# Reading an antibody interface on a *Robiginitomaculum* dehydratase

Our target is a dehydratase from *Robiginitomaculum* sp., possibly just one domain of it, and our binder is an antibody Fv. All structures and binding outcomes here come from computation, not measurement.

Target: MTQTHVEIIKTLTQDDFNRFAALSGDYNPIHVDPVFSAKTKFGKTVAHGALLVTILRGLTDQLIKNGKQISHQVKFTAPTFTGDEMKFSTTLIKTISNTHHIKLQVRRLSDDTVTCEGEAMVSTKKDVHASRT

Starting design: VH: DVQLQESGPSLVKPSQTLSLTCSVTGDSITRGLWSWIRKFPGNRLEYMGYVSDSGFTTYNPSLKSRISITRDTSKNQYYLDLNSVTTEDTATYYCANRPLEYWGQGTLVTVSA VL: DIVLTQSPATLSVTPGNSVSLSCRASQSVGSLLHWYQQKSHESPRLLIKIATERVSGIPSRFSGSGSGTDFTLSINSVETEDFGMYFCQQSELQVFTFGGGTKLEIK

In silico complex, binder last:
Amino acid sequence: MTQTHVEIIKTLTQDDFNRFAALSGDYNPIHVDPVFSAKTKFGKTVAHGALLVTILRGLTDQLIKNGKQISHQVKFTAPTFTGDEMKFSTTLIKTISNTHHIKLQVRRLSDDTVTCEGEAMVSTKKDVHASRT
Amino acid sequence: DVQLQESGPSLVKPSQTLSLTCSVTGDSITRGLWSWIRKFPGNRLEYMGYVSDSGFTTYNPSLKSRISITRDTSKNQYYLDLNSVTTEDTATYYCANRPLEYWGQGTLVTVSA
Amino acid sequence: DIVLTQSPATLSVTPGNSVSLSCRASQSVGSLLHWYQQKSHESPRLLIKIATERVSGIPSRFSGSGSGTDFTLSINSVETEDFGMYFCQQSELQVFTFGGGTKLEIK
Repeated sequence: MTQTHVEIIKTLTQDDFNRFAALSGDYNPIHVDPVFSAKTKFGKTVAHGALLVTILRGLTDQLIKNGKQISHQVKFTAPTFTGDEMKFSTTLIKTISNTHHIKLQVRRLSDDTVTCEGEAMVSTKKDVHASRT
Repeated sequence: DVQLQESGPSLVKPSQTLSLTCSVTGDSITRGLWSWIRKFPGNRLEYMGYVSDSGFTTYNPSLKSRISITRDTSKNQYYLDLNSVTTEDTATYYCANRPLEYWGQGTLVTVSA
Repeated sequence: DIVLTQSPATLSVTPGNSVSLSCRASQSVGSLLHWYQQKSHESPRLLIKIATERVSGIPSRFSGSGSGTDFTLSINSVETEDFGMYFCQQSELQVFTFGGGTKLEIK
């Protein structure tokens, strides 16, 4: 049975941002300091782009089992705020010679705003030794 | 304003399939998440599952392969099918929109011989 | 599965007094714990989301607190329209689960 789409609903919290900052070392105040963030055009803290990509990477592994992600490209099109219900999704678009092209998306459910979108390429060919970035 | 209304039979015999319809007005079911919840005698609530705007479904594992949630976007309706029911499936069934702010009025379904 | 245990099962109170309802999770749900009220012959109504955020239109006598595994819904100066069932619900894990409920009744 071929699965072509995986999604998860997640509400991120300030604790999630703070824990990701501790894990990653990215303590930019836009992610972790609500007082600082209140003075910016966003008005509140925003998720690390890398946090969103990390969640999408987990969904990519669920969609394409036993694959190796060989590339990804994403655009952050709006801020992802705490407390918003977000849909994270990965969709298989096409497969060419064991290379799977995956659509990535993060969307706010309340107003249908896309906050992250892009694509990844995943190989199911064994013994892939070269990487590109 | 979003409104949800459950409809279907109030009595189902054991081993049959319980089938319910949720009719939605004031919003399109092609947006958001559309859920089924049930309340047993004794006031226990159980989240049964949802169908998303993409048509993706997520089900409570306790219902295993007995549950199916489907939709008809042209009618703005979504459906619950629960197979092989027993008297333990007697409950009031609700449809709801996530984050569960809009609920239908509920429909009591009794499973009895 | 995340089990939510509500206590007490029934709480009898004289209007005007204050009460606290408990919800305990079998594992951490962070702040992703929500409170609902269900009066007789009505559908559930969301009161508090994300442990502490009162939904628009909900009276200020309702408040929520807690995080992780221990959560409390407080009703300051209970009014006669407050009697009914109260449920907690977690959204940390799919599939979501509800607590067994607390019945708030007139003493």

Numbering runs sequentially along each chain. Antibody residues are labelled heavy or light, and all others belong to the target.

The starting design sits along a target strand and its neighbouring loops. Heavy Phe56 lies against His5, Val6 and Glu7, while heavy Ser52 and Ser54 hydrogen-bond to Glu7. Heavy Asp53 forms a salt bridge with Lys87, and heavy Arg98 forms one with Glu85. Heavy Leu33 covers Ile9 and Leu109. Light Gln94 meets Ile8, light Leu32 meets Thr11 and Thr13, and light Ile50 meets Gly83.

Each mutant is built on the best design so far, the current lead, and compared with it.

## Mutant 1

Heavy Y50S + D53E against the starting design: a large predicted advantage to the starting design. Heavy Tyr50 only grazes Glu7 and Ile9, while heavy Asp53 pairs with Lys87 close to the acidic Glu7 and Asp112. Glutamate keeps the charge but reaches farther, which may be awkward among these acids. The mutant cannot be placed reliably, so its contacts are unknown.

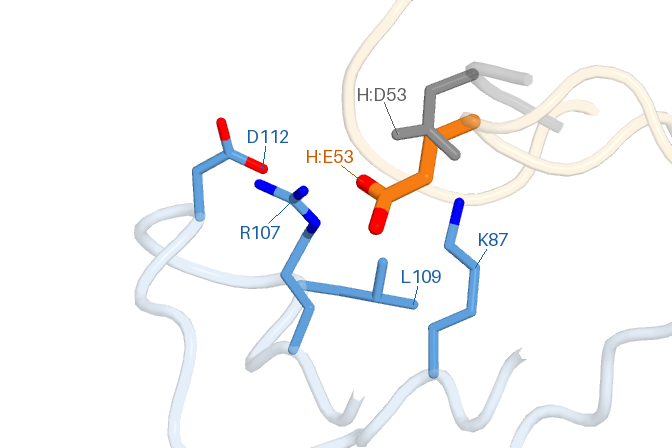
Heavy D53E overlaid on the earlier pose near Lys87, Arg107, Leu109 and Asp112, with the old side chain gray, the new one orange and target residues blue. These views use one predicted model apiece and draw its polar contacts as dashes; the text follows the consensus of the predictions, so the two can differ.

## Mutant 2

Heavy L33I + light I50F + light E53T is likely an improvement in binding. Heavy Ile33 covers Ile9 and Leu109 as leucine did, light Phe50 still meets Gly83, and light position 53 has no lasting contact either way. The one addition is heavy Tyr50 settling against Ile9. A snugger hydrophobic fit is plausible, but no single mutation can take the credit. This mutant becomes the current lead.

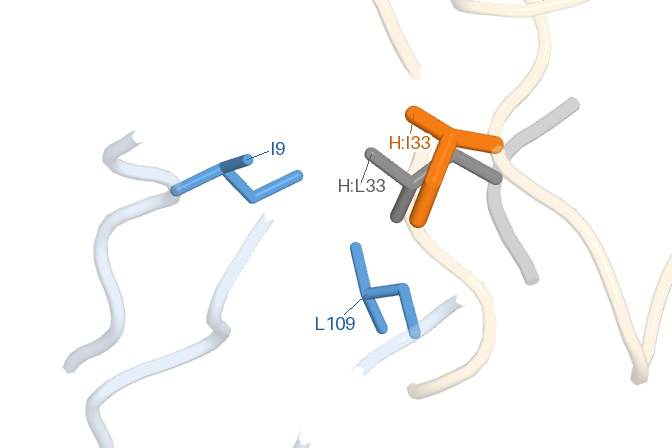
Heavy L33I beside target Ile9 and Leu109.

## Mutant 3

With heavy F56G + light L32F, predicted affinity is far lower than the current lead's. Glycine removes the ring that covers His5, Val6 and Glu7, while phenylalanine adds bulk where light Leu32 meets Thr11 and Thr13. No dependable binding geometry emerges, and either lost packing or crowding could be responsible.

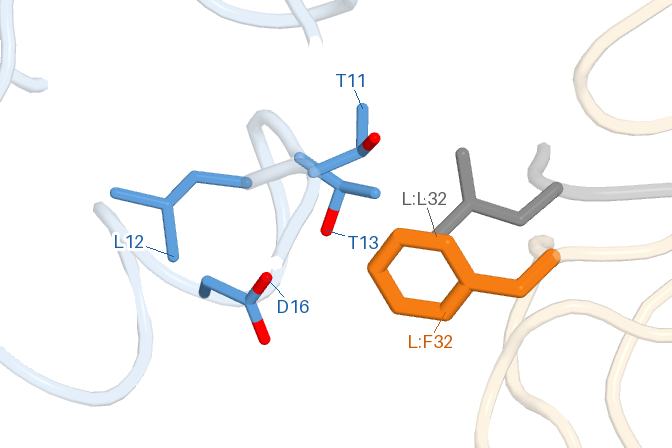
Light L32F beside target Thr11, Leu12, Thr13 and Asp16.

## Mutant 4

Heavy S54N + R98Y against the current lead: the prediction strongly favors the lead. Asparagine might still hydrogen-bond to Glu7, though it needs more room than serine. Tyrosine lacks the charge that pairs heavy Arg98 with Glu85. The mutant's placement is too uncertain to show which matters more.

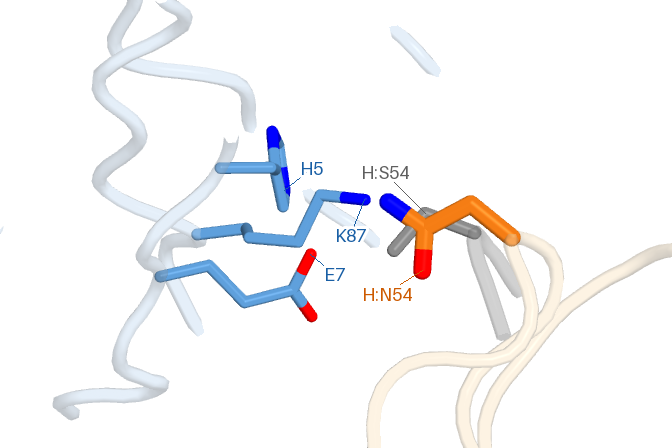
Heavy S54N overlaid on the earlier pose near target His5, Glu7 and Lys87.

## Mutant 5

Heavy R98N + light S31G + light L32K is likely a setback for binding. Light Lys32 keeps contact with Thr13, hydrogen-bonds to the Thr11 backbone and forms a salt bridge with Asp16. However, heavy Asn98 hardly reaches Glu85, heavy Tyr50 leaves Ile9, and light Gly31 gives up a faint contact with Thr13. The new salt bridge apparently fails to repay these losses.

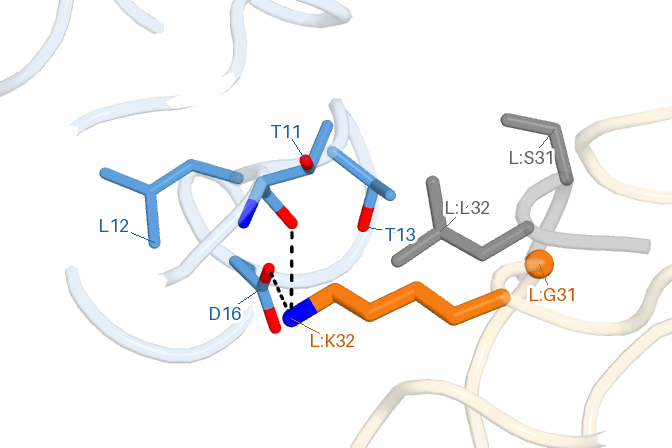
Light L32K + S31G beside target Thr11, Leu12, Thr13 and Asp16.

## Mutant 6

Heavy F56Q + R98Y appears, in the prediction, to have much lower affinity than the current lead. Flexible, polar glutamine replaces the flat ring lying on His5 through Glu7, and the charge facing Glu85 disappears again. Removing both features may be why no convincing complex is found.

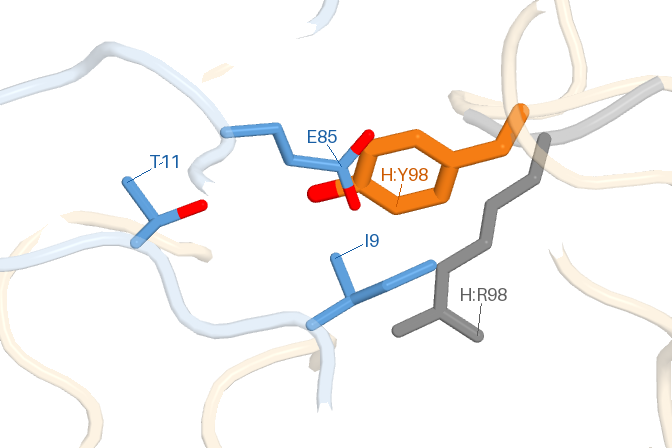
Heavy R98Y overlaid on the earlier pose near target Ile9, Thr11 and Glu85.

## Mutant 7

Heavy S52E + S54G against the current lead: a wide predicted margin for the lead. Both serines hydrogen-bond to Glu7. Glycine has no hydroxyl to offer, and glutamate brings a like charge toward that acid. Repulsion and lost bonds are a reasonable inference, although the mutant's position is unresolved.

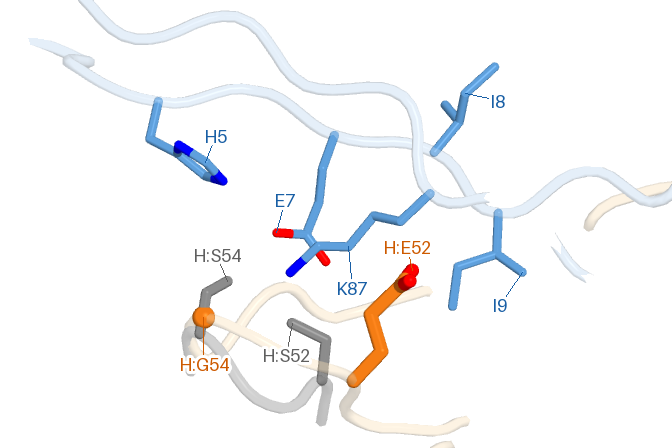
Heavy S52E + S54G overlaid on the earlier pose near target His5, Glu7, Ile8, Ile9 and Lys87.

## Mutant 8

Heavy S54K + R98W is predicted to be a major setback. Lysine could in principle pair with Glu7, but it is much longer than the serine bonded there, and the positive Lys87 is nearby. Tryptophan cannot replace the salt bridge to Glu85. There is no trustworthy pose in which to check either idea.

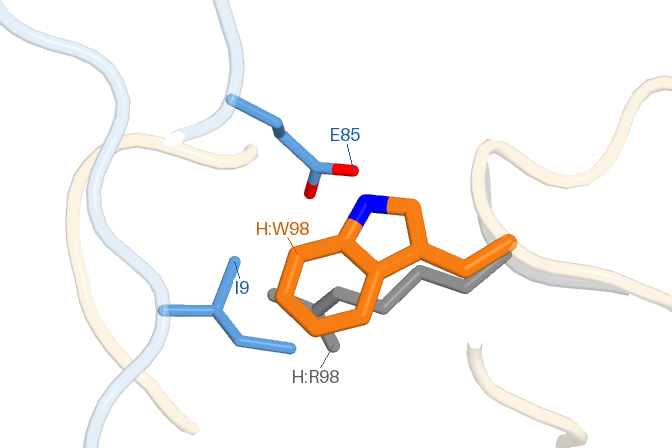
Heavy R98W overlaid on the earlier pose near target Ile9 and Glu85.

## Mutant 9

With heavy I33Q + light L32H, predicted affinity is far higher than the current lead's. Heavy Gln33 stays on Ile9 but releases Leu109. Light His32 trades leucine's contacts with Thr11 and Thr13 for packing and a hydrogen bond with Asp16, an acid well suited to a polar ring.

The neighbours adjust too. Heavy Tyr50 leaves Ile9, while heavy Arg98 now lies against that residue and hydrogen-bonds to its backbone. Light Ser31 settles on Thr13. The gain may come from this whole rearrangement, and we cannot divide it between the mutations. This mutant becomes the current lead.

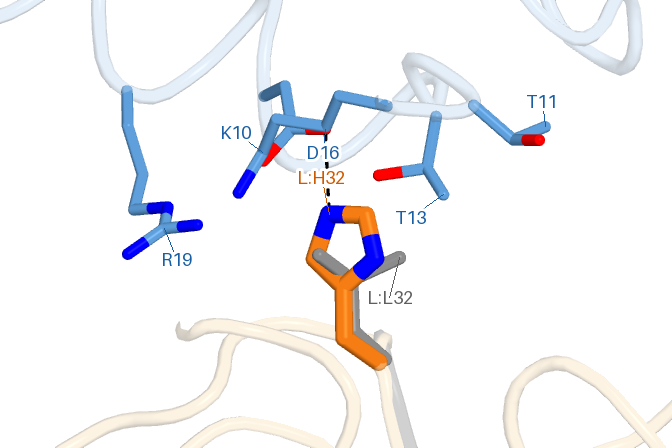
Light L32H near target Lys10, Thr11, Thr13, Asp16 and Arg19, with the old binder overlaid on the new pose.

## Mutant 10

Heavy S52Q + heavy P99H + light F50S against the current lead: a large computed advantage to the lead. Glutamine lengthens a short hydrogen-bond donor to Glu7. Histidine replaces a rigid proline that just brushes Glu85, and serine removes the light Phe50 ring, which now rests on Thr11 and Thr13. Any of these could explain why the mutant finds no clear placement.

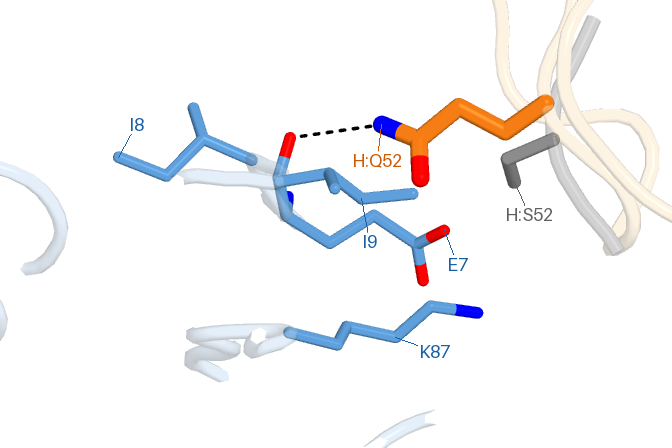
Heavy S52Q beside target Glu7, Ile8, Ile9 and Lys87.

## Mutant 11

Heavy D53M + light H32Q is likely a severe setback for binding. In the lead, heavy Asp53 pairs with both Lys87 and Arg107. Methionine gives up those salt bridges and rests on Leu109. Light Gln32 hydrogen-bonds to Asp16 and the Thr11 backbone but lacks histidine's packing. Heavy Arg98 also loses its hold on Ile9 and Glu85. Escaping the like charge of Glu7 seems poor compensation for heavy Asp53's lost partners.

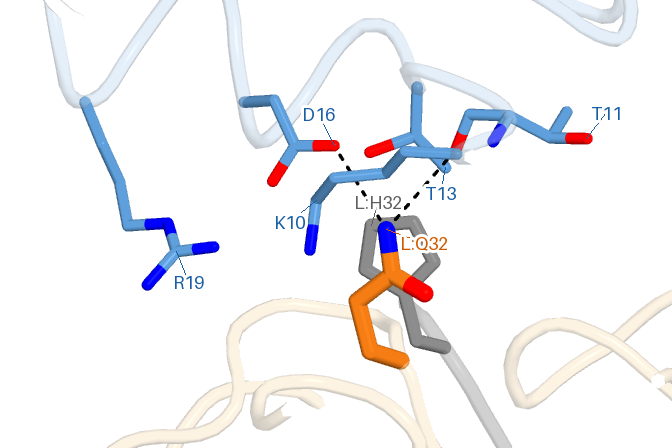
Light H32Q beside target Lys10, Thr11, Thr13, Asp16 and Arg19.

## Mutant 12

For heavy S54F + heavy F56N + light S31I, modelled affinity falls far below the current lead's. A large ring replaces a hydroxyl bonded to Glu7, a small amide replaces the ring over His5 through Glu7, and light position 31 grows beside Thr13. No reliable pose results, which suggests that a ring at heavy 54 cannot simply stand in for the one at heavy 56.

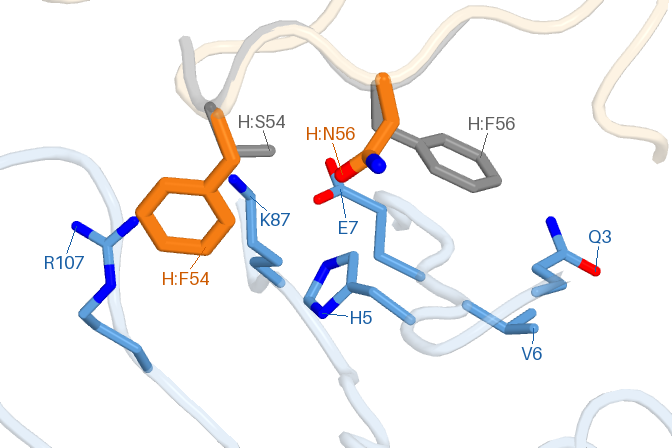
Heavy S54F + F56N overlaid on the earlier pose near target Gln3, His5, Val6, Glu7, Lys87 and Arg107.

## Mutant 13

Heavy F56I + light S28R + light G30R against the current lead: the lead is far ahead in predicted binding. Heavy Ile56 keeps His5 and Glu7 but loses Val6. Light positions 28 and 30 previously only skimmed the target. Now light Arg30 pairs with Asp16, while light Arg28 sits near the like-charged Arg19.

The antibody shifts, losing the hydrogen bonds from heavy Arg98 to Ile9 and from light His32 to Asp16, along with light Ser31's contact on Thr13. The added salt bridge seems to come at the expense of the existing network.

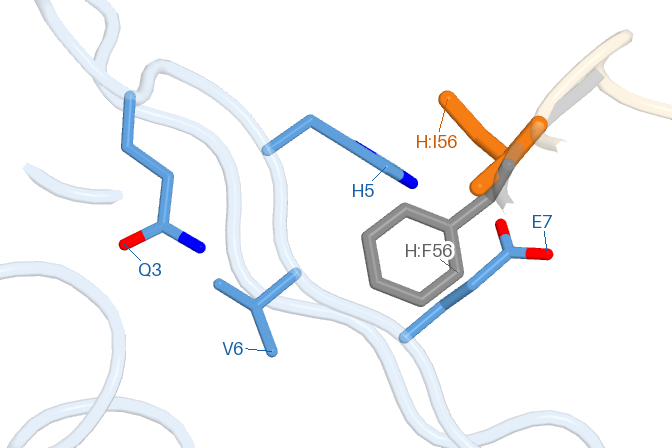
Heavy F56I beside target Gln3, His5, Val6 and Glu7.

## Mutant 14

Heavy R98Y + light G30N is expected to be a large setback. Heavy Tyr98 still lies against Ile9, now joined by heavy Tyr50, but arginine's backbone hydrogen bond and its salt bridge to Glu85 are gone. Light Asn30, like glycine, makes only glancing contacts. The light chain also loosens at Asp16, Thr13 and the Lys10 backbone. Packing alone apparently cannot do arginine's job.

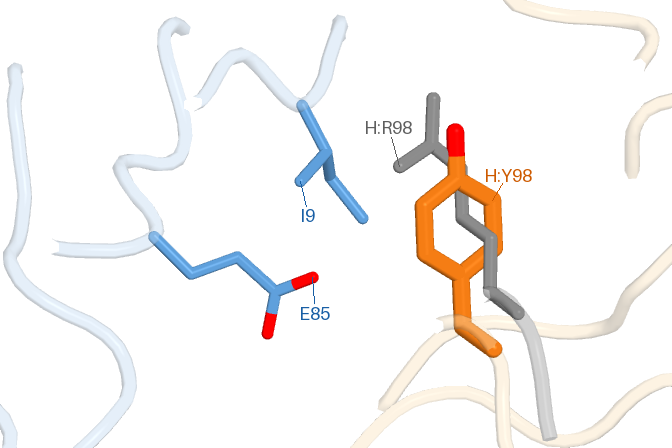
Heavy R98Y beside target Ile9 and Glu85.

## Mutant 15

Heavy S52D + F56Y seemingly has much lower affinity than the current lead, as computed. Heavy Asp52 gains a salt bridge to Lys87 but presses a negative charge against Glu7, where serine offered a hydrogen bond. Heavy Tyr56 retains only His5. The hydrogen bonds from heavy Ser54 to Glu7 and from heavy Arg98 to Ile9 also vanish. Repulsion may unseat the loop, though tyrosine's added hydroxyl could contribute.

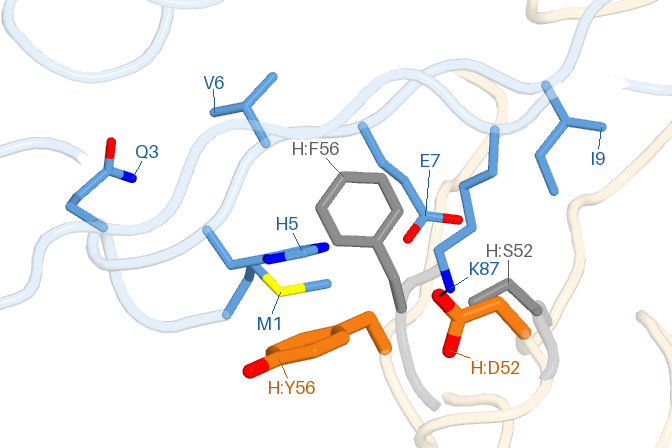
Heavy F56Y + S52D beside target Met1, Gln3, His5, Val6, Glu7, Ile9 and Lys87.

## Mutant 16

Heavy Q33K + heavy S52K + light Q94Y against the current lead: a large predicted advantage to the lead. One lysine brings charge beside the hydrophobic Ile9, and the other replaces a compact partner of Glu7. Tyrosine removes the amide of light Gln94, which lies on Ile8 and now hydrogen-bonds to the Ile9 backbone. With no credible pose, these remain possible causes.

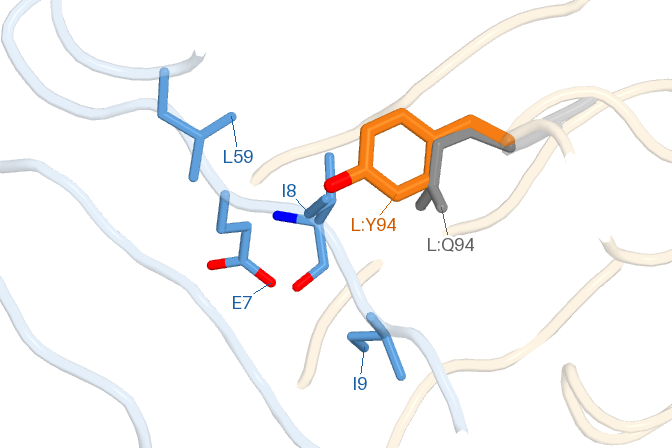
Light Q94Y overlaid on the earlier pose near target Glu7, Ile8, Ile9 and Leu59.

## The resulting design

Mutant 9 is the best design overall. Relative to the start it carries heavy L33Q + light L32H + light I50F + light E53T. Its interface is confidently modelled, and it is predicted to bind far better than the starting design.

Final design: VH: DVQLQESGPSLVKPSQTLSLTCSVTGDSITRGQWSWIRKFPGNRLEYMGYVSDSGFTTYNPSLKSRISITRDTSKNQYYLDLNSVTTEDTATYYCANRPLEYWGQGTLVTVSA VL: DIVLTQSPATLSVTPGNSVSLSCRASQSVGSHLHWYQQKSHESPRLLIKFATTRVSGIPSRFSGSGSGTDFTLSINSVETEDFGMYFCQQSELQVFTFGGGTKLEIK

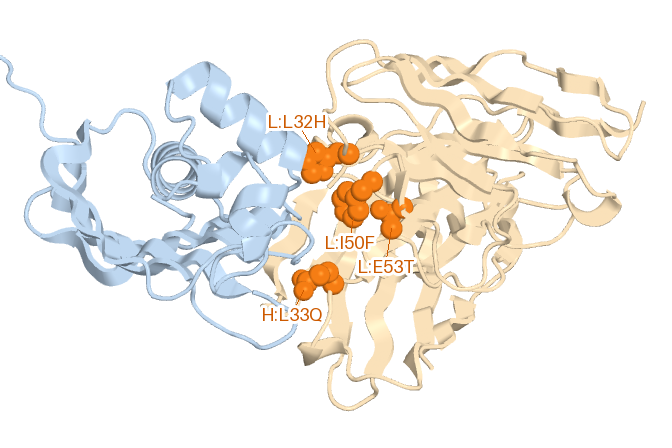
The whole final complex, with the target pale blue, the binder pale orange and side chains that differ from the start as orange spheres.

## What this target wants

Every mutant combines mutations, so preferences at single positions are inferences. On the heavy chain, the predictions favor small hydroxyls at 52 and 54 for Glu7, aspartate at 53 for Lys87 and Arg107, and phenylalanine at 56 across His5 through Glu7. They favor an uncharged side chain at 33 against Ile9, with glutamine in the best design. Arginine at 98 links Glu85 to the Ile9 backbone, and every mutant lacking it fares worse.

On the light chain, the favored design has histidine at 32 for Asp16, with Ser31 on Thr13 and Phe50 on Thr11 and Thr13. Light Glu92 pairs with Lys10 and Arg19, and light Gln94 holds Ile8 and the Ile9 backbone. Reaching Asp16 is not enough by itself, since mutants that do so with lysine, glutamine or arginine all fall behind.

The predictions argue against enlarging or charging the two heavy-chain serines, replacing heavy Phe56, and adding a salt bridge at the cost of the contacts already in place.